Side-chain replacements in a nanobody directed at UspA

The target is the universal stress protein UspA from Burkholderiales.

Target sequence: MKILIAADGSPYTRRVLDYLASHPEFIEGHQEYVVLHAVAAVPARAASSVSKELLDSYYDEEAERVFKPIRSFFKKQSLNADFVSKVGHAADVIGKVAKQGKFDLLIMGSRGHGAVASLLMGSVAVKVLGHCDTPVLLVR

Starting nanobody (the binder), numbered sequentially along its chain: QVQLVETGGGLVQPGGSLRLSCTASGFTFEYYAMTWYRQAPGKQRELVAVILAGSSTTNYTDSVRGRFTISRDNTKNMVYLQMNSLKPEDTAVYYCNVFGSESWGQGTQVTVSS

Predicted structure:
Amino acid sequence: MKILIAADGSPYTRRVLDYLASHPEFIEGHQEYVVLHAVAAVPARAASSVSKELLDSYYDEEAERVFKPIRSFFKKQSLNADFVSKVGHAADVIGKVAKQGKFDLLIMGSRGHGAVASLLMGSVAVKVLGHCDTPVLLVR
Amino acid sequence: QVQLVETGGGLVQPGGSLRLSCTASGFTFEYYAMTWYRQAPGKQRELVAVILAGSSTTNYTDSVRGRFTISRDNTKNMVYLQMNSLKPEDTAVYYCNVFGSESWGQGTQVTVSS
């Protein structure tokens, strides 16, 4: 299968990785993995105050902070993955990439940063389910 | 909670130097790009300098380039602004902040006057 993993670096990202590690079909299967992180855009006034080169470096550093522990997980499991970052609102980025990449499965945490314990699903997950035809595995 | 405390401001003559310091707490400082802004009386707050989390990449507004140097010490959670060849137009309240943040502390006053 071609599998998209949406990651935000929250504790729910760790839960996704733990789930993968405990299920042979993901670890021992011949799966194609893409790890996606949506980086929040800086406010327009801040973005216009710096060079494009500095802004690009900023977004790359933000994404790598999320990717670094995930790269370590994939290396430890002897799995390959492509790592992709996009600047934008998370639900929009995830939905667009899932559609354009023709993924068989999208895996994401049910919630993310700032999770409210009384809520079953975070706002990103709700929006993705409303706009995405790709089968979704939500890890709790 | 995020706390940023600016120090090192003061009165200095034109051509003089000052070093501003910013002590950061309440977040993982080494992950964040840091900025210095300034606001002169009656003017909008403007970016002065930016330093990325990796500490090697910096950017400056044109009016201070070559005179000011931003630096950071991730082991002490500190950001610095070395201000050389100061001019009266550098008179302002100086603020440090996380790049992209809209929350501001009290800042530190720099006055360049004879």

All structures and outcomes described here come from computation, and none has been measured in the laboratory.

1. The first mutant combines Y31D, S56G, T57R and F99W, and its predicted binding is greatly reduced. In the starting design, which serves as the template, binder Tyr31 in CDR1 rests against target Arg65, while Phe99 in CDR3 lies among target Val42, Ala46, Val50, Leu55 and Tyr58. The two CDR2 residues make little contact. The mutant cannot be placed reliably on the target, so the loss cannot be traced to any one replacement.

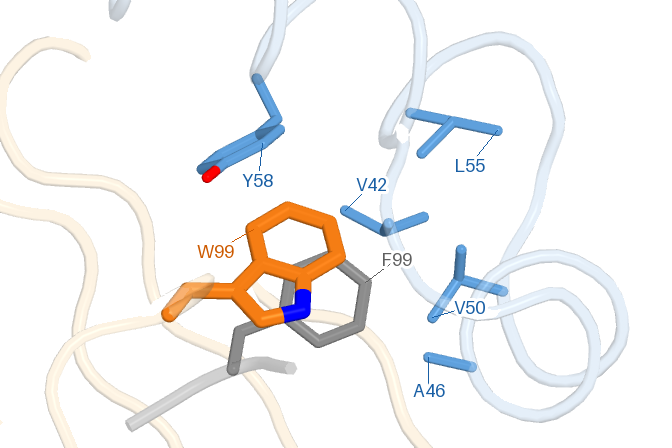
F99W is shown with target Val42, Ala46, Val50, Leu55 and Tyr58, with the old side chain in gray, the new one in orange and target residues in blue. In every panel, a dashed line is a polar contact in that particular model; only those that persist from model to model count as bonds in the text.

2. With L52N, G54R, T57I and N59L, all in CDR2, the nanobody is far less likely to bind, by the model. Binder Leu52 originally spans Leu54, Ser57, Tyr58 and Glu61 of a target helix, and binder Asn59 also meets Leu54. No dependable complex emerges for the mutant. A polar amide in place of the central leucine is a plausible cause, although three other replacements accompany it.

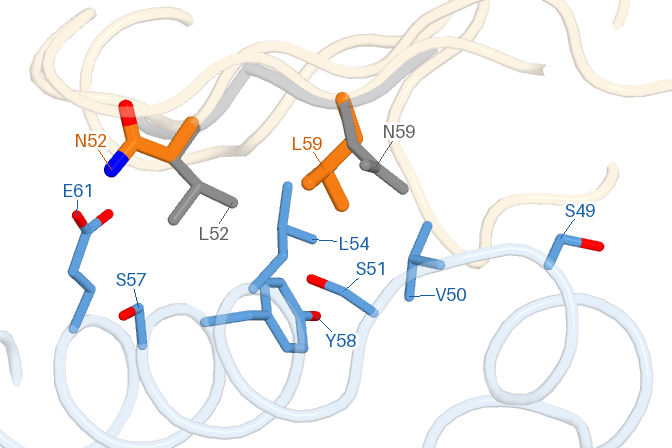
N59L and L52N, overlaid on the template's pose, appear with target Val50, Ser51, Leu54, Ser57, Tyr58 and Glu61.

3. G54K and T57K together give a much higher predicted affinity. The original glycine and threonine only graze the target. Binder Lys54 now lies against target Glu61 and hydrogen-bonds to it through the backbone, as the equivalent bond from binder Ala53 disappears. Binder Lys57 hydrogen-bonds to target Ser57, and binder Asn59 gains contact with target Val50. These additions presumably outweigh any repulsion between Lys54 and the nearby target Lys68. This mutant becomes the template.

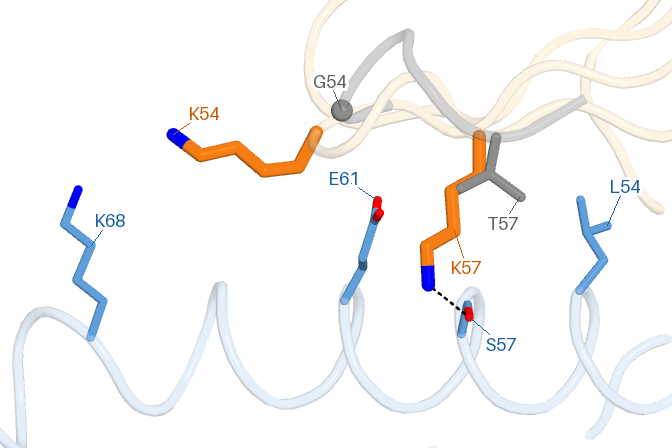
G54K and T57K are drawn beside target Leu54, Ser57, Glu61 and Lys68.

4. The pair L52I and G100A is disfavored by the calculation. Binder Ile52 still touches target Leu54, Ser57 and Glu61 but no longer reaches Tyr58, perhaps because isoleucine branches closer to the backbone than leucine does. In CDR3, Ala100 makes a contact with target Val42 that glycine lacks, yet the mutant as a whole falls short and is not retained.

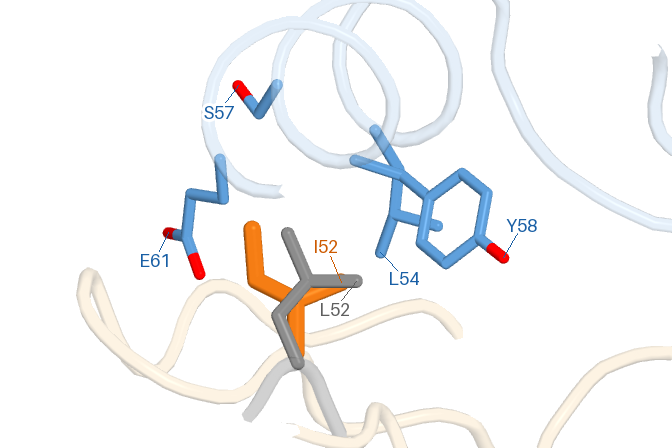
L52I is shown against target Leu54, Ser57, Tyr58 and Glu61.

5. Predicted binding falls sharply with A53H, S55H, F99I and G100I. Binder His53 gains a hydrogen bond to target Glu61, but His55 forfeits the backbone and side-chain bonds that Ser55 makes to that glutamate in the template. Ile99 keeps only target Val42 and Tyr58 of the phenylalanine's partners, and Ile100 merely brushes the surface. Binder Asn59 also loses target Val50 and its bond to the backbone of target Ser51. The damage is probably spread over both loops.

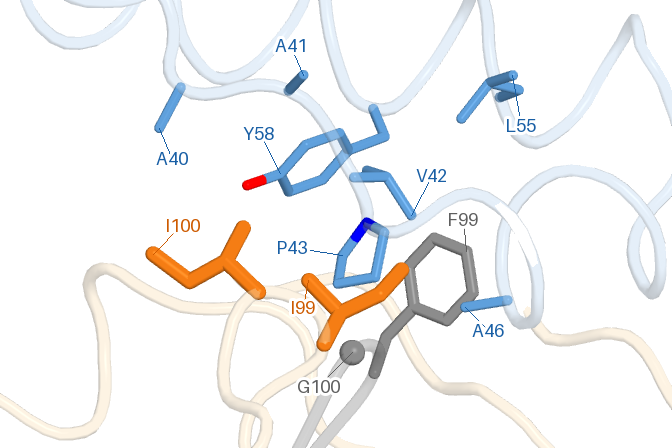
F99I and G100I appear with target Val42, Pro43, Ala46, Leu55 and Tyr58.

6. A mutant carrying S56G and F99W has a much lower predicted affinity. Binder Trp99 retains target Val42, Val50 and Tyr58 but trades Ala46 and Leu55 for Leu54, and the bond from binder Asn59 to the target Ser51 backbone is lost. Neither serine nor glycine at position 56 holds a lasting contact. Glycine might loosen CDR2, but the contacts alone do not account for so large a drop.

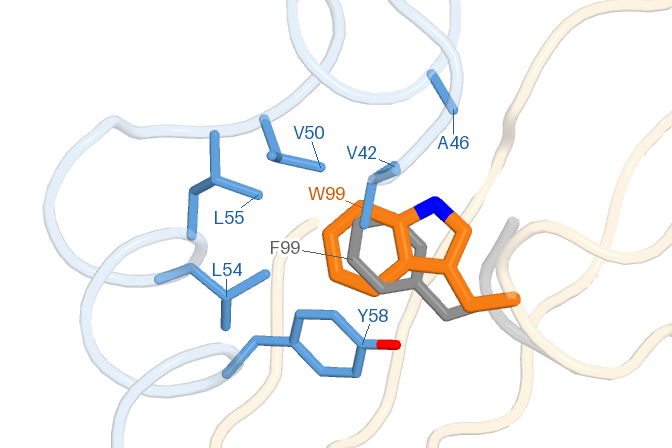
F99W is drawn among target Val42, Ala46, Val50, Leu54, Leu55 and Tyr58.

7. L52V with S55Q is strongly disfavored by the calculation. In the template, binder Leu52 covers the target helix from Leu54 to Glu61, and binder Ser55 hydrogen-bonds to Glu61. Valine may be too short for the first role and glutamine too long for the second, but the mutant yields no trustworthy structure in which to check either idea.

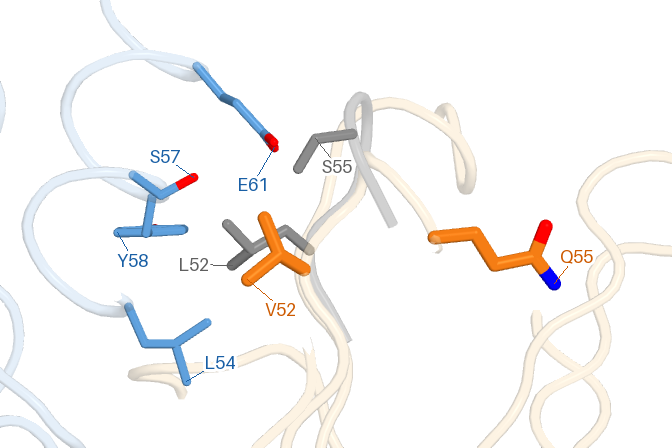
L52V and S55Q are shown near target Leu54, Ser57, Tyr58 and Glu61.

8. Combining Y31D with F99W leaves predicted binding essentially unchanged, and the template stands. Binder Asp31 gives up the tyrosine's packing and backbone bond with target Arg65, while neighboring Tyr32 moves against that arginine. Trp99 contacts target Val42, Leu54 and Tyr58. Binder Leu47 gains target Ala46 and binder Ala53 recovers its bond to target Glu61, although Asn59 again loses the target Ser51 backbone. Gains and losses appear to balance, so tryptophan at position 99 can be accommodated.

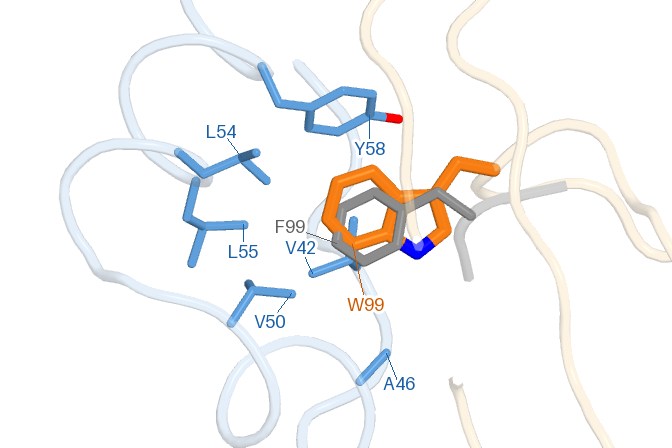
F99W appears with target Val42, Ala46, Val50, Leu54, Leu55 and Tyr58.

9. The model rates a mutant with Y31E, V50G, S55G and F99L as far less likely to bind. The template uses these binder positions to contact target Arg65, Leu54, Glu61 and the hydrophobic patch around Val42, respectively. Two side chains are removed outright and two aromatic rings are lost, which probably strips away too much of the interface, although no reliable pose is available to show it.

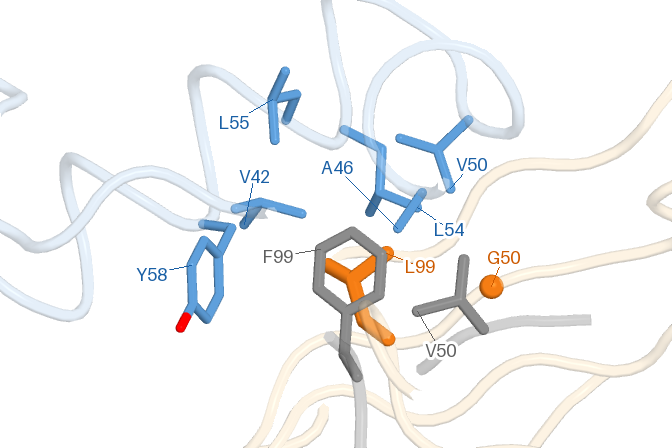
F99L and V50G are drawn with target Val42, Ala46, Val50, Leu54, Leu55 and Tyr58.

10. Predicted affinity is far lower after L52F and S55D. The mutant's position on the target is uncertain, so any explanation rests on the template's contacts. A rigid ring may fit poorly where binder Leu52 meets the target helix, and Asp55 would put a negative charge where serine hydrogen-bonds to the equally negative target Glu61.

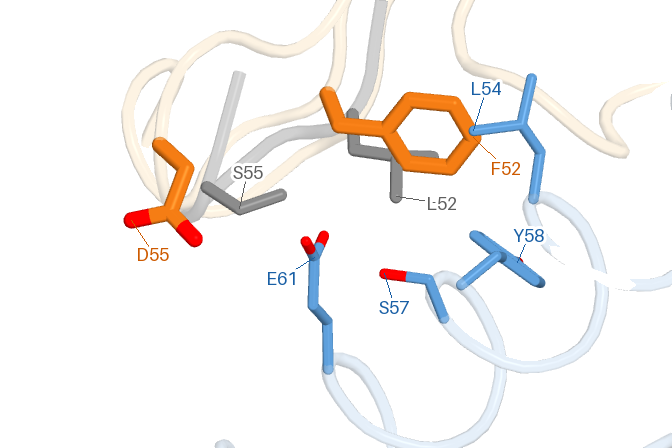
L52F and S55D are shown beside target Leu54, Ser57, Tyr58 and Glu61.

11. Y31W and K54N make no appreciable difference to predicted binding, and neither is carried forward. Binder Trp31 lies against target Arg65 as tyrosine does, though without the backbone bond. Binder Asn54 preserves both the packing and the backbone bond to target Glu61 while removing the positive charge near target Lys68. This suggests that position 54 need not be charged to do its work.

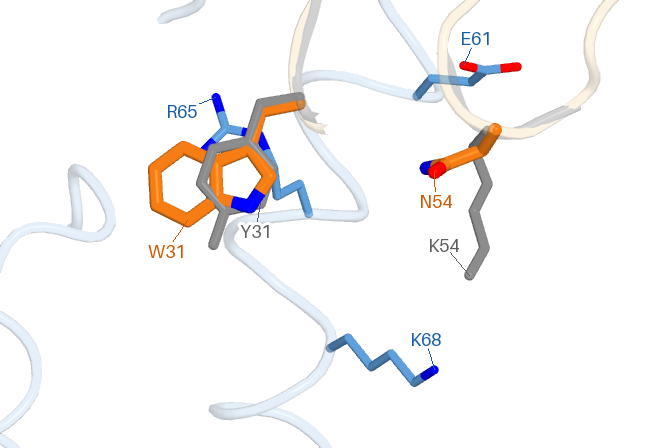
Y31W and K54N appear with target Glu61, Arg65 and Lys68.

12. With Y31E, N59D, F99W and E102G, predicted binding is improved. Binder Asp59 keeps the asparagine's contacts with target Val50, Leu54 and the Ser51 backbone, and adds a bond to the Ser51 side chain, whose hydroxyl is a natural partner for a carboxylate. Trp99 sits against target Val42, Leu54 and Tyr58 and now bonds to Tyr58 through its backbone. Glu31 scarcely reaches target Arg65, and Gly102 loses a marginal contact with target Pro43. As in mutant 8, binder Tyr32, Leu47 and Ala53 gain contacts with target Arg65, Ala46 and Glu61, respectively. The individual contributions cannot be separated, and all four replacements pass into the new template.

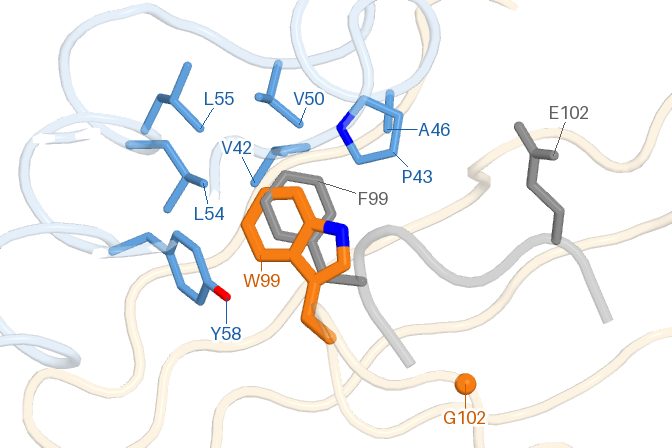
F99W and E102G are drawn with target Val42, Pro43, Ala46, Val50, Leu54, Leu55 and Tyr58.

13. The calculation strongly disfavors D59N combined with G100L. Binder Asn59 keeps the bond to the target Ser51 side chain but not the one to its backbone. Leu100 adds packing against target Val42, Pro43 and Tyr58, yet binder Trp99 loses its bond to Tyr58 and binder Leu47 parts from target Ser49. The added bulk at position 100 may disturb the seating of its neighbor.

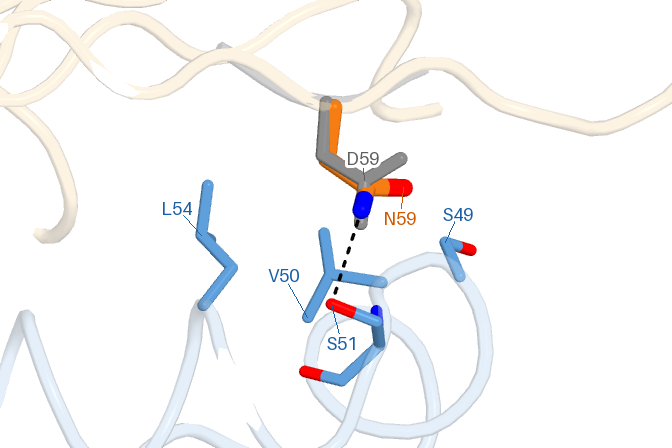
D59N is shown with target Ser49, Val50, Ser51 and Leu54.

14. V50T and L52F produce a large reduction in predicted binding, and the model finds no convincing complex. Binder Val50 and Leu52 both press on target Leu54 in the template. Threonine would bring a hydroxyl to this nonpolar contact, and phenylalanine at position 52 is also present in the poorly rated mutant 10. Either replacement could be responsible.

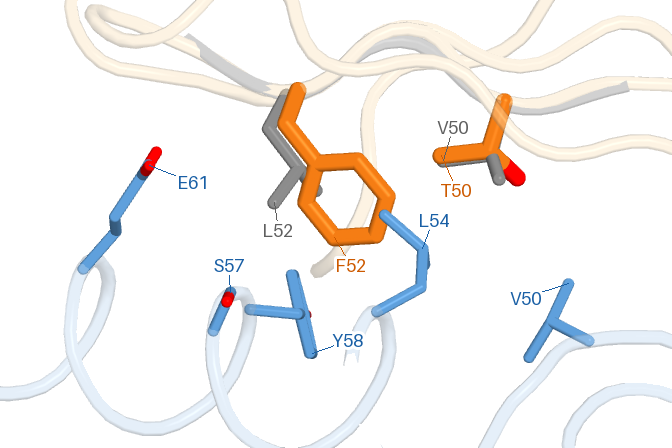
L52F and V50T, overlaid on the template's pose, appear with target Val50, Leu54, Ser57, Tyr58 and Glu61.

15. A conservative pair, E31D and D59N, lowers predicted affinity. Either acid at binder position 31 makes only glancing contact with target Arg65. Asn59, as in mutant 13, lacks the bond to the target Ser51 backbone, and binder Leu47 again loses target Ser49. The repeated pattern suggests that aspartate holds this target loop better in the present template, while the steeper decline of mutant 13 may reflect its Leu100.

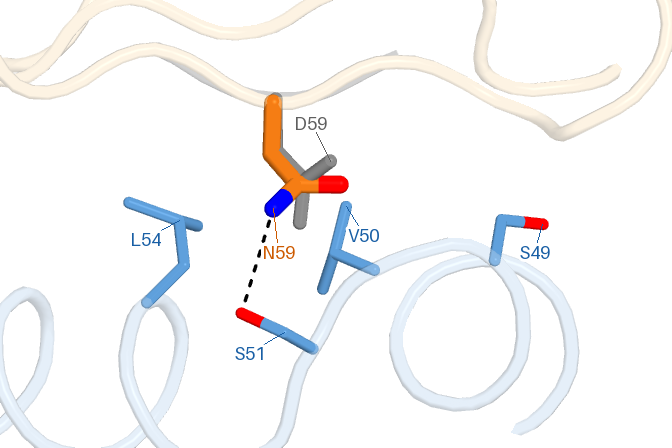
D59N is drawn beside target Ser49, Val50, Ser51 and Leu54.

16. Bearing E31Y, Y32R, V50I and K54R, the nanobody is less likely to bind, by the model. Binder Tyr31 restores packing on target Arg65, and Ile50 and Arg54 reproduce their predecessors' contacts. Binder Arg32 forms a salt bridge with target Glu62, but it loses the tyrosine's hydrogen bond to Arg65 and places like charges together. Binder Trp99 also shifts from target Leu54 to Ala46. Repulsion at Arg65 is one possible reason for the decline.

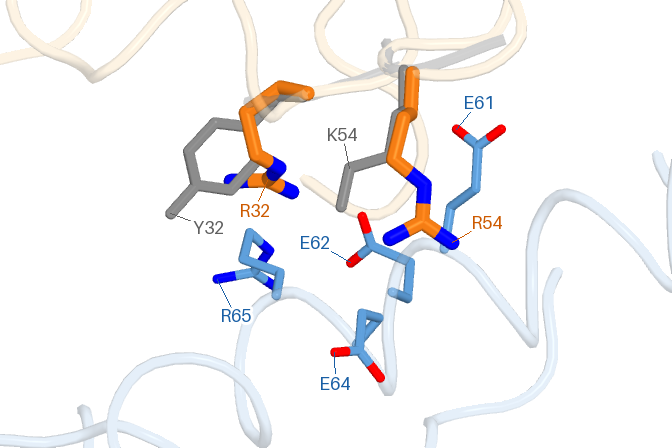
K54R and Y32R are shown with target Glu61, Glu62, Glu64 and Arg65.

17. Predicted binding is greatly reduced by L52M and S55G. Binder Met52 reaches the same target residues as leucine, but Gly55 loses both of the serine's bonds to target Glu61, and the backbone bond from binder Lys54 goes with them. The loss of this network is the likelier explanation, although methionine is not tested alone.

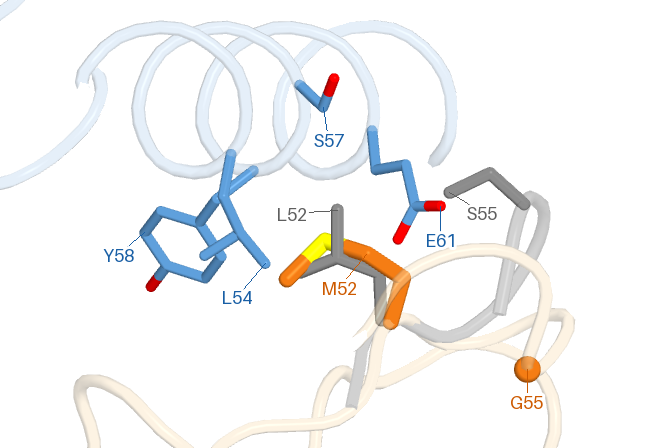
L52M and S55G appear with target Leu54, Ser57, Tyr58 and Glu61.

The best design overall is mutant 12, which carries Y31E, G54K, T57K, N59D, F99W and E102G. Its interface is modelled with confidence, and its predicted binding is much better than that of the starting nanobody.

Final sequence: QVQLVETGGGLVQPGGSLRLSCTASGFTFEEYAMTWYRQAPGKQRELVAVILAKSSKTDYTDSVRGRFTISRDNTKNMVYLQMNSLKPEDTAVYYCNVWGSGSWGQGTQVTVSS

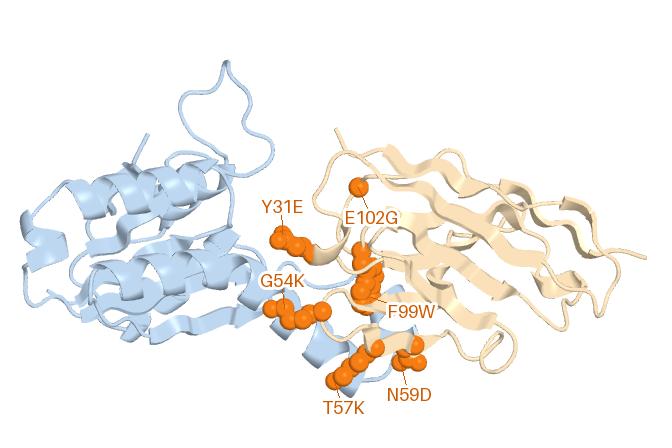
The whole final complex is shown with the target in pale blue, the binder in pale orange and the side chains that differ from the start as orange spheres.

The predictions favor a binder with a hydrophobic center over target Val42, Leu54 and Tyr58. Binder Val50 and Leu52 cover Leu54, Ala33 meets Tyr58, and an aromatic residue at position 99, phenylalanine or tryptophan, reaches both Val42 and Tyr58. Framework residues extend the interface, with Leu47 against target Ala46 and Ser49 and Gln44 hydrogen-bonded to target Arg45.

Around this center, the calculation favors well-placed hydrogen bonds. Target Glu61 is held by the backbone of binder residues 53 to 55 and by the small hydroxyl side chain of Ser55, with either lysine or asparagine serving at position 54. Binder Lys57 suits target Ser57, Asp59 suits target Ser51, and Tyr32 suits target Arg65, whereas position 31 accepts both aromatic and acidic residues.

The predictions argue against replacing binder Val50, Leu52 or Ser55, enlarging Gly100, putting an aliphatic residue at position 99, or placing a positive charge beside target Arg65. Because every mutant contains several replacements, these preferences are inferences from combinations, and they are best supported at positions 52, 55 and 100, where varied replacements consistently accompany lower predicted affinity.